The target is the endoribonuclease YbeY from Gammaproteobacteria: MDLWLEVDDDLASAELAGVPGEQDVARWADAALTALAATDPALAGELELAVRVVGEAESRQLNHDYRGKDKSTNVLSFPAELPEEVLAELPQRPLGDLVICAPVVAREAAEQGKPLAAHWAHMVVHGVLHLTGHDHIEAADAAVMEPLEIAILAELGWDNPYDDDEDAGAGADSDAARPAGSHE

The starting design is a 66-residue minibinder: GRRARRRRLKAEKRMILYAAEANYLMYKEAMREAGGGGERREIERAFMAVLEVLLEELRATLEAMQ

In silico complex, binder last:
Amino acid sequence: MDLWLEVDDDLASAELAGVPGEQDVARWADAALTALAATDPALAGELELAVRVVGEAESRQLNHDYRGKDKSTNVLSFPAELPEEVLAELPQRPLGDLVICAPVVAREAAEQGKPLAAHWAHMVVHGVLHLTGHDHIEAADAAVMEPLEIAILAELGWDNPYDDDEDAGAGADSDAARPAGSHE
Amino acid sequence: GRRARRRRLKAEKRMILYAAEANYLMYKEAMREAGGGGERREIERAFMAVLEVLLEELRATLEAMQ
């Protein structure tokens, strides 16, 4: 797939530490899309993805504007807002945008005792799965998404991110939501 | 150079896609508020006219990137 990666100008040097490069983001997104293409023919062709790396202020603003939540979050997903018949005919199908908050990802990785790169890979994979859930197939429920994320991350060489059942009071879950402007 | 040109074309592609998405969102909102079949047909015609221009531009940009 074709990746557009943009890192906001206003991130401090400490916030930029461990932000993955274009090759790593593309590799992680490709792994997720390859797994999804096995059961979704809309994903079989050339695909395009935009990823924006932001700080907490921008993440908070977007989460408030599109989800009504006045707090920063790890990843927001914005599926491409075009009719399916248009998307299907493009030479390069746009998936939409991921907005990933670097300081939140770093904090969560530290709190959960995870390698920072592993948590970044999980956020990219998780975001891609959410982007594709609105375009073609009803979004897989959590019982389907978590095993798929585990399998994709294992292929990339990463441990199960849901090990130790983090619902027992661990830090914030990774999350992706639709833009408020696109509804539902 | 060649790398700079490709990045400009990718940025142009992104802007065309954003414009097409904005046009579609405006269409959906207008259709939600439309009162009758005549108004709905007019909204659809306006949406398709703008969309066709943007898609032609998008295809031209993608060809230029090759």

The site combines strand residues of the target, including Asp2, Trp4, Glu48 and Asp97, with a stretch from Ala80 to Pro94 that runs through loops and a helix. Acidic and hydrophobic side chains lie close together here. The binder's first helix makes most of the starting contacts, supported by its second.

Nothing here was measured: structures and effects on binding are all model predictions. Each round mutates the reference, the best design so far, and is compared with it. Residues belong to the binder unless identified as the target's.

Round 1 tests Tyr24Met/Leu62Thr. Tyr24 lies against target Glu81, Leu82 and Pro83, and Leu62 against target Pro91 and Gln92. The pair is predicted to be harmful and is dropped. Thr62 keeps both partners, but Met24 retains only target Pro83. A flexible chain probably covers this loop less well than a broad ring, though the threonine may share the blame.

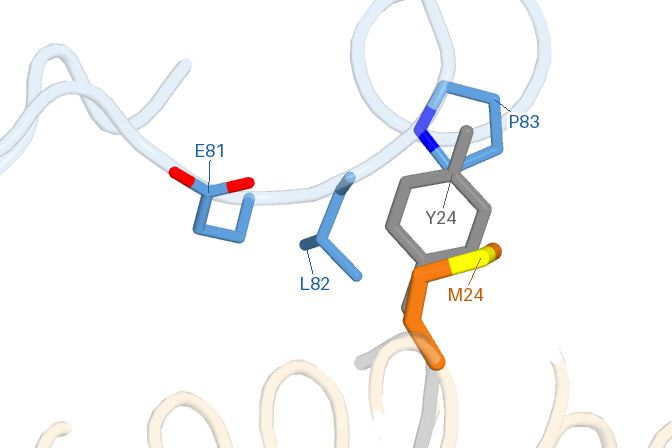
Tyr24Met beside target Glu81, Leu82 and Pro83, with the old side chain gray, the new one orange and target residues blue. Only one of the repeated predictions is pictured each time, with dashes for its possible hydrogen bonds; a bond that most other predictions lack is treated as absent in the text.

Round 2 introduces Ala11Val/Lys13Met. Ala11 rests on target Trp4, while Lys13 forms a salt bridge with target Asp2, touches target Glu48 and hydrogen-bonds to target Gln92. Computed binding goes down, so the reference stays. Val11 still meets the tryptophan, but Met13 only grazes target Gln92. Losing a positive charge beside acidic residues is the likelier cost.

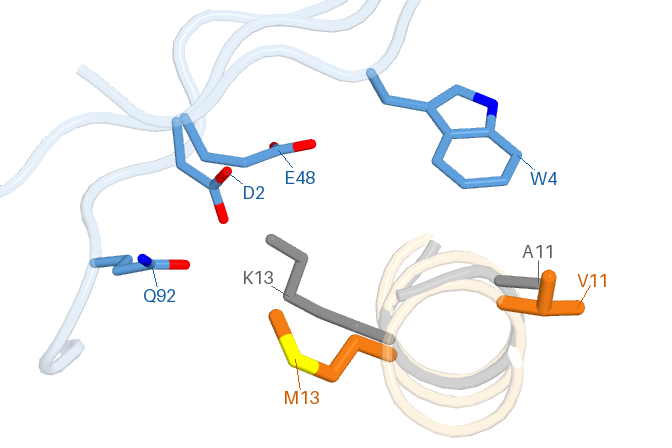
Lys13Met and Ala11Val with target Asp2, Trp4, Glu48 and Gln92.

Round 3 makes Glu21His/Arg32Ile. Glu21 lies against target Ala80 and Glu81 and hydrogen-bonds to the latter's backbone, but sits near the like charge of target Asp97. Arg32 merely brushes target His183. The variant comes out ahead in the prediction and becomes the reference. His21 keeps the backbone bond, and Ile32 has no lasting partner. The binder shifts, Lys13 trading target Asp2 for a salt bridge with target Glu48, and Leu17 reaching target Leu90. Relief of repulsion may help, although neither mutation is tested alone.

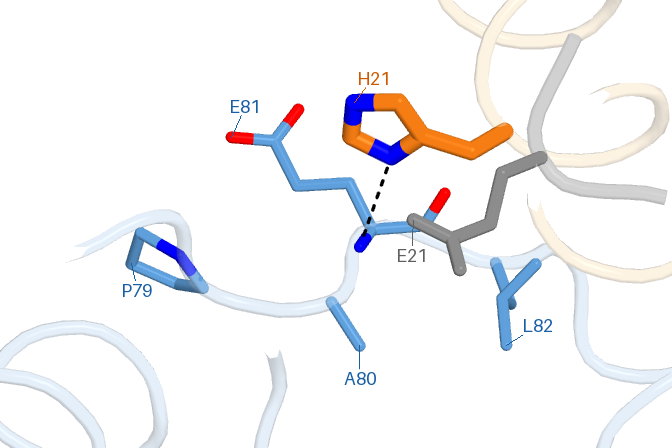
Glu21His beside target Pro79, Ala80, Glu81 and Leu82.

In round 4 the mutations are Arg14Phe/Leu55Met. Arg14 lies on target Trp4 and Ala50 and pairs with target Asp97; Leu55 contacts target Glu85 and Val86. Computed binding falls steeply and the variant is discarded. The model cannot place it reliably, so its contacts are unknown. Arginine can both cover a ring and bind a carboxylate, and phenylalanine's inability to do the latter is a plausible cause.

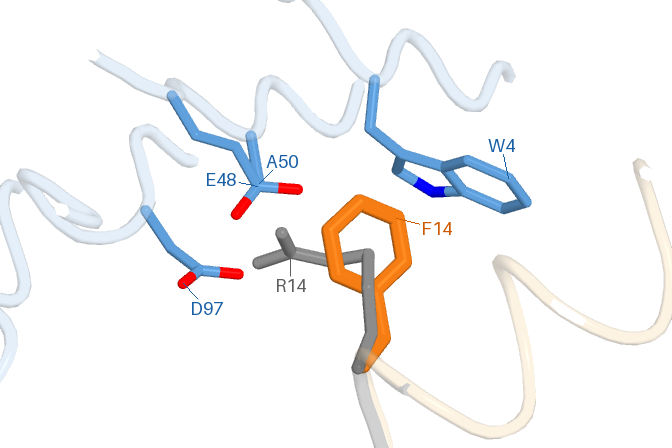
Arg14Phe, laid onto the earlier design's pose, with target Trp4, Glu48, Ala50 and Asp97.

Round 5 tries Lys10Arg/His21Met. Lys10 pairs with target Asp2 and leans on target Trp4, while His21 holds the backbone of target Glu81. The combination is predicted to be very harmful and is rejected. Arg10 preserves its partners and adds a hydrogen bond to the backbone of target Leu3. Met21 nestles against target Ala80, Glu81 and Leu82 but loses the backbone bond, and the binder shifts. That missing polar link is the likelier problem.

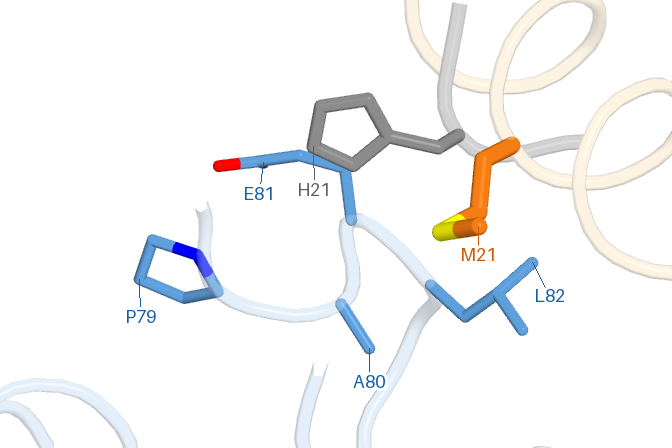
His21Met beside target Pro79, Ala80, Glu81 and Leu82.

Round 6 combines Lys28Ala/Leu55Gln. Lys28 forms a salt bridge with target Glu81, and Leu55 sits against target Glu85 and Val86. The design comes out far behind in the prediction, with no dependable placement, and is set aside. Alanine cannot replace the charge pair and glutamine is less hydrophobic than leucine, but their effects cannot be separated.

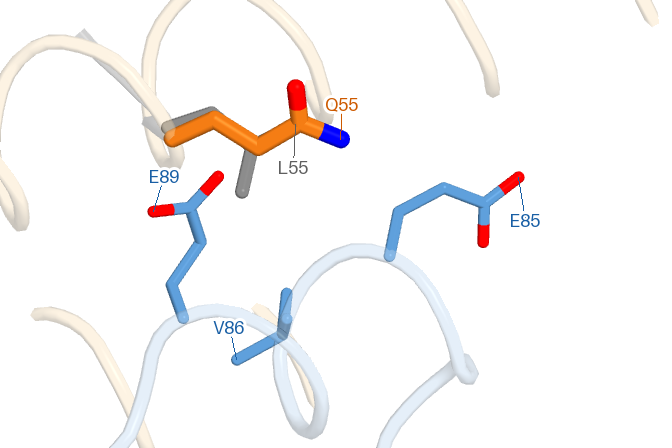
Leu55Gln, laid onto the earlier design's pose, with target Glu85, Val86 and Glu89.

Round 7 brings Tyr18Arg/Leu58Phe. Tyr18 touches and hydrogen-bonds to target Asp97; Leu58 rests on target Leu90. Computed binding goes down sharply, leaving the reference unchanged. Despite its complementary charge, Arg18 finds no stable partner. Phe58 spreads across target Leu90, Pro91 and Gln92, while the binder shifts and His21 loses its backbone bond. The larger ring may gain local contact by displacing the rest of the interface.

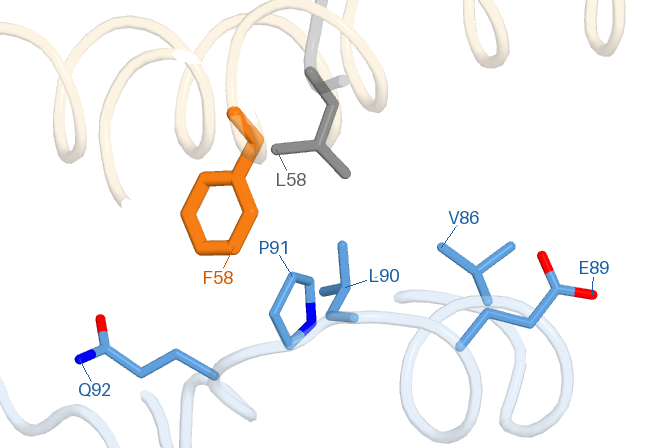
Leu58Phe with target Val86, Glu89, Leu90, Pro91 and Gln92.

Round 8 examines Ala20Val/His21Glu. Ala20 only skims target Leu82 and Val86, and His21 bonds to the backbone of target Glu81. The pair is predicted to be helpful and is carried forward. Val20 fits against target Leu82, Pro83 and Val86, while the restored Glu21 maintains the hydrogen bond. Better filling of a hydrophobic gap may contribute, though the valine is not isolated. Histidine itself is evidently dispensable.

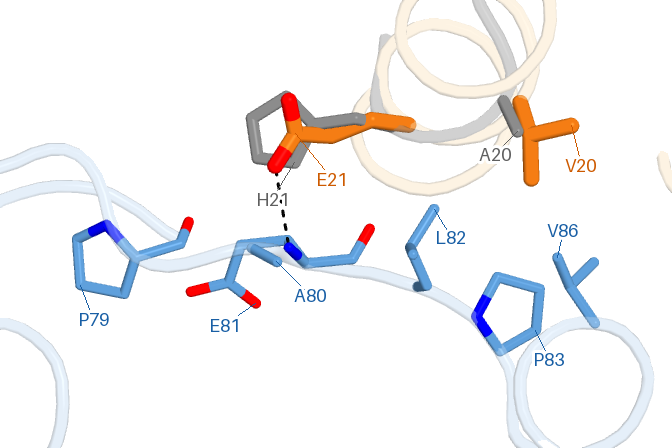
His21Glu and Ala20Val with target Pro79, Ala80, Glu81, Leu82, Pro83 and Val86.

Round 9 applies Glu21Gln/Phe47Tyr/Leu55Lys. Glu21 holds the backbone of target Glu81, Phe47 touches target Pro83, and Leu55 touches target Val86. Computed binding goes up, making this the reference. Gln21 keeps the backbone bond, Tyr47 has only glancing contact with the proline, and Lys55 forms a salt bridge with target Glu85. Removing a negative charge and adding a positive one should suit this acidic surface, but no single mutation can take the credit.

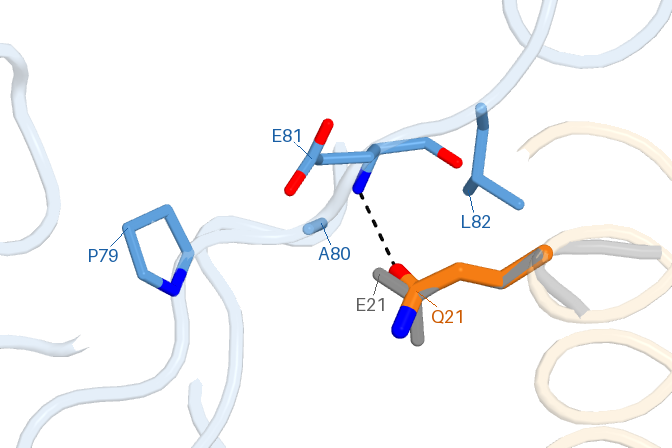
Glu21Gln beside target Pro79, Ala80, Glu81 and Leu82.

Round 10 turns to Ala11Met/Leu25Val, whose original residues contact target Trp4 and Glu81, respectively. The pair is predicted to be harmless but brings no gain, and is not kept. Both replacements retain their partners, although Arg7 loses a hydrogen bond to the backbone of target Leu5. These positions seem to allow some variation in size.

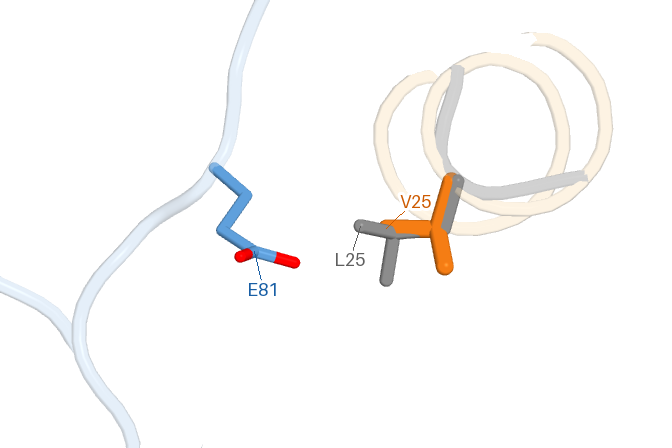
Leu25Val beside target Glu81.

Round 11 pairs Gln21Arg/Leu58Phe. Gln21 bonds to the backbone of target Glu81, and Leu58 lies on target Leu90. The prediction puts this variant far behind, and the reference stands. Arg21 bonds to the backbone of target Ala80 instead, and Phe58 again extends to target Pro91 and Gln92. As in round 7, the binder shifts, separating Lys13 from target Glu48 and Leu17 from target Leu90. The repetition casts suspicion on phenylalanine, though arginine may also contribute.

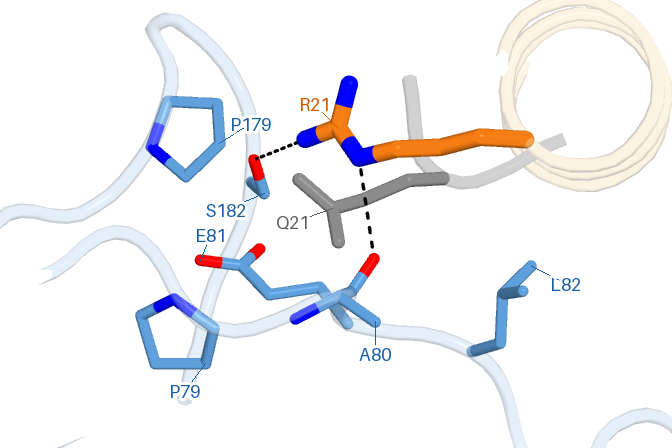
Gln21Arg with target Pro79, Ala80, Glu81, Leu82, Pro179 and Ser182.

Round 12 changes the same positions with Gln21Asn/Leu58Met, again starting from contacts with target Glu81 and Leu90. Computed binding goes down and both mutations are dropped. Yet Asn21 preserves the backbone bond and Met58 still meets the leucine. The contacts do not explain the loss.

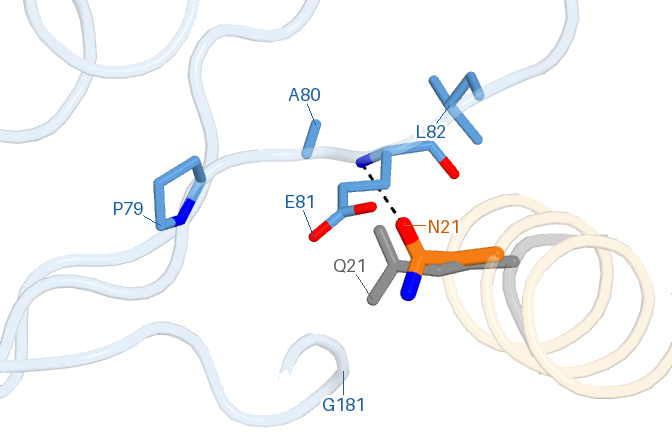
Gln21Asn with target Pro79, Ala80, Glu81, Leu82 and Gly181.

Round 13 tests Arg6Met/Glu33Gln/Lys55Leu. Arg6 and Glu33 have no persistent target partners, while Lys55 pairs with target Glu85. The variant comes out level in the prediction and is not adopted. Met6 and Gln33 also lack partners, and Leu55 returns to target Val86. Hydrophobic contact apparently substitutes for the salt bridge, suggesting that lysine alone does not explain round 9.

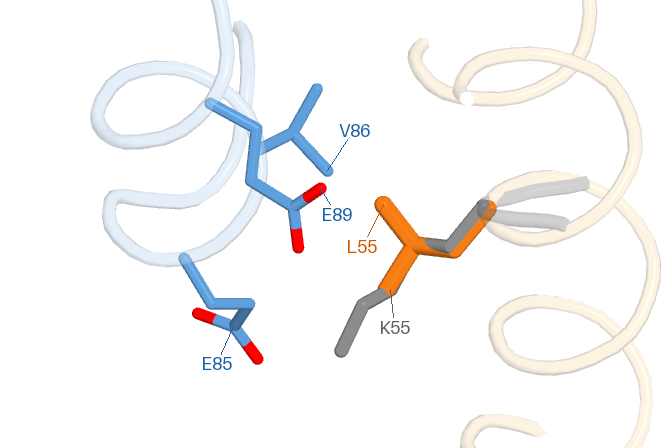
Lys55Leu with target Glu85, Val86 and Glu89.

Round 14 makes Val20Ala/Lys55Leu. Val20 sits against target Leu82, Pro83 and Val86, and Lys55 pairs with target Glu85. Computed binding is essentially unchanged, so the reference remains. Ala20 makes only faint contact, while Leu55 lies against target Glu85 and Val86. Valine's fuller fit therefore seems unnecessary in this background, which weakens it as an explanation for round 8.

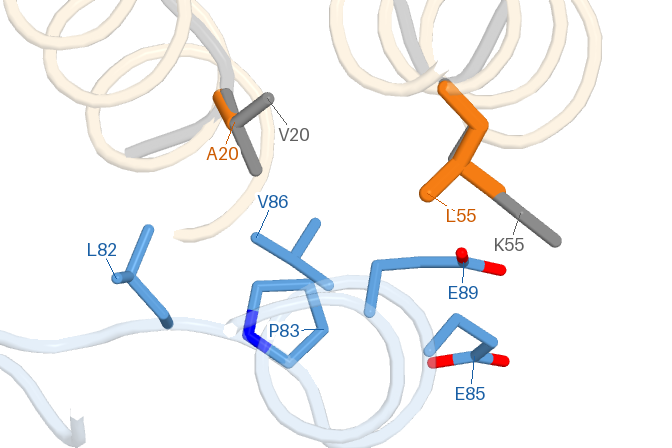
Lys55Leu and Val20Ala with target Leu82, Pro83, Glu85, Val86 and Glu89.

Round 15 introduces Tyr18Trp/Glu52Arg. Tyr18 hydrogen-bonds to target Asp97, and Glu52 lies near the like charge of target Glu85. The pair is predicted to be neutral and is not retained. Trp18 scarcely reaches the aspartate, Arg52 has no regular partner, and Lys55 gains a salt bridge with target Glu89. Either the lost hydrogen bond matters little or better charge matching offsets it.

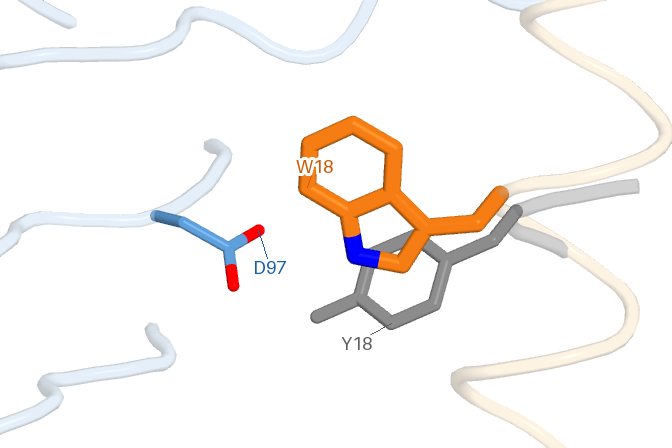
Tyr18Trp beside target Asp97.

The best design is the reference from round 9, which differs from the start by Ala20Val/Glu21Gln/Arg32Ile/Phe47Tyr/Leu55Lys. It comes out far ahead of the starting design in the prediction, with a confidently modelled interface.

Its sequence is: GRRARRRRLKAEKRMILYAVQANYLMYKEAMIEAGGGGERREIERAYMAVLEVLKEELRATLEAMQ

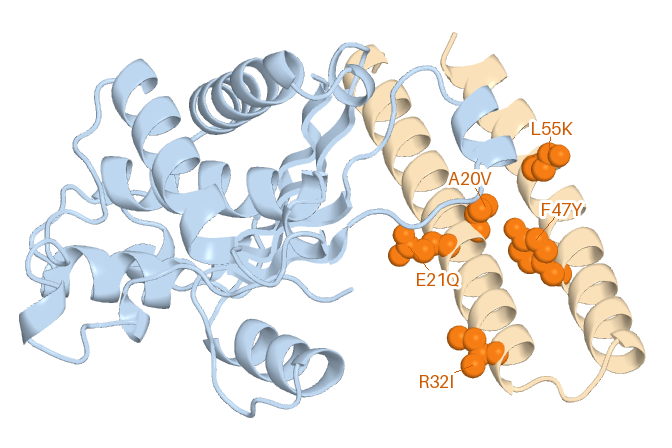
The whole final complex, with the target pale blue, the binder pale orange and side chains that differ from the start shown as orange spheres.

The predictions favor a binder that meets this target's acids with positive charges and covers the hydrophobic surface between them. Lys10, Lys13, Arg14 and Lys28 pair with target Asp2, Glu48, Asp97 and Glu81, respectively, and Arg7, Lys10, Ala11 and Arg14 gather around target Trp4. Position 21 appears to want a polar side chain that bonds to the backbone of target Glu81, with glutamine in the best design, though that bond alone guarantees nothing. Tyr24 covers the neighboring loop, and Leu17 and Leu58 meet target Leu90. There is latitude for alanine or valine at position 20 and leucine or lysine at 55.

Because mutations always come in combination, the cautions are inferences. The predictions argue against removing the charges at 13, 14 or 28, replacing the ring at 24, placing methionine or arginine at 21, and enlarging 58 to phenylalanine, whose extra contacts come with a shifted binder and much weaker computed binding.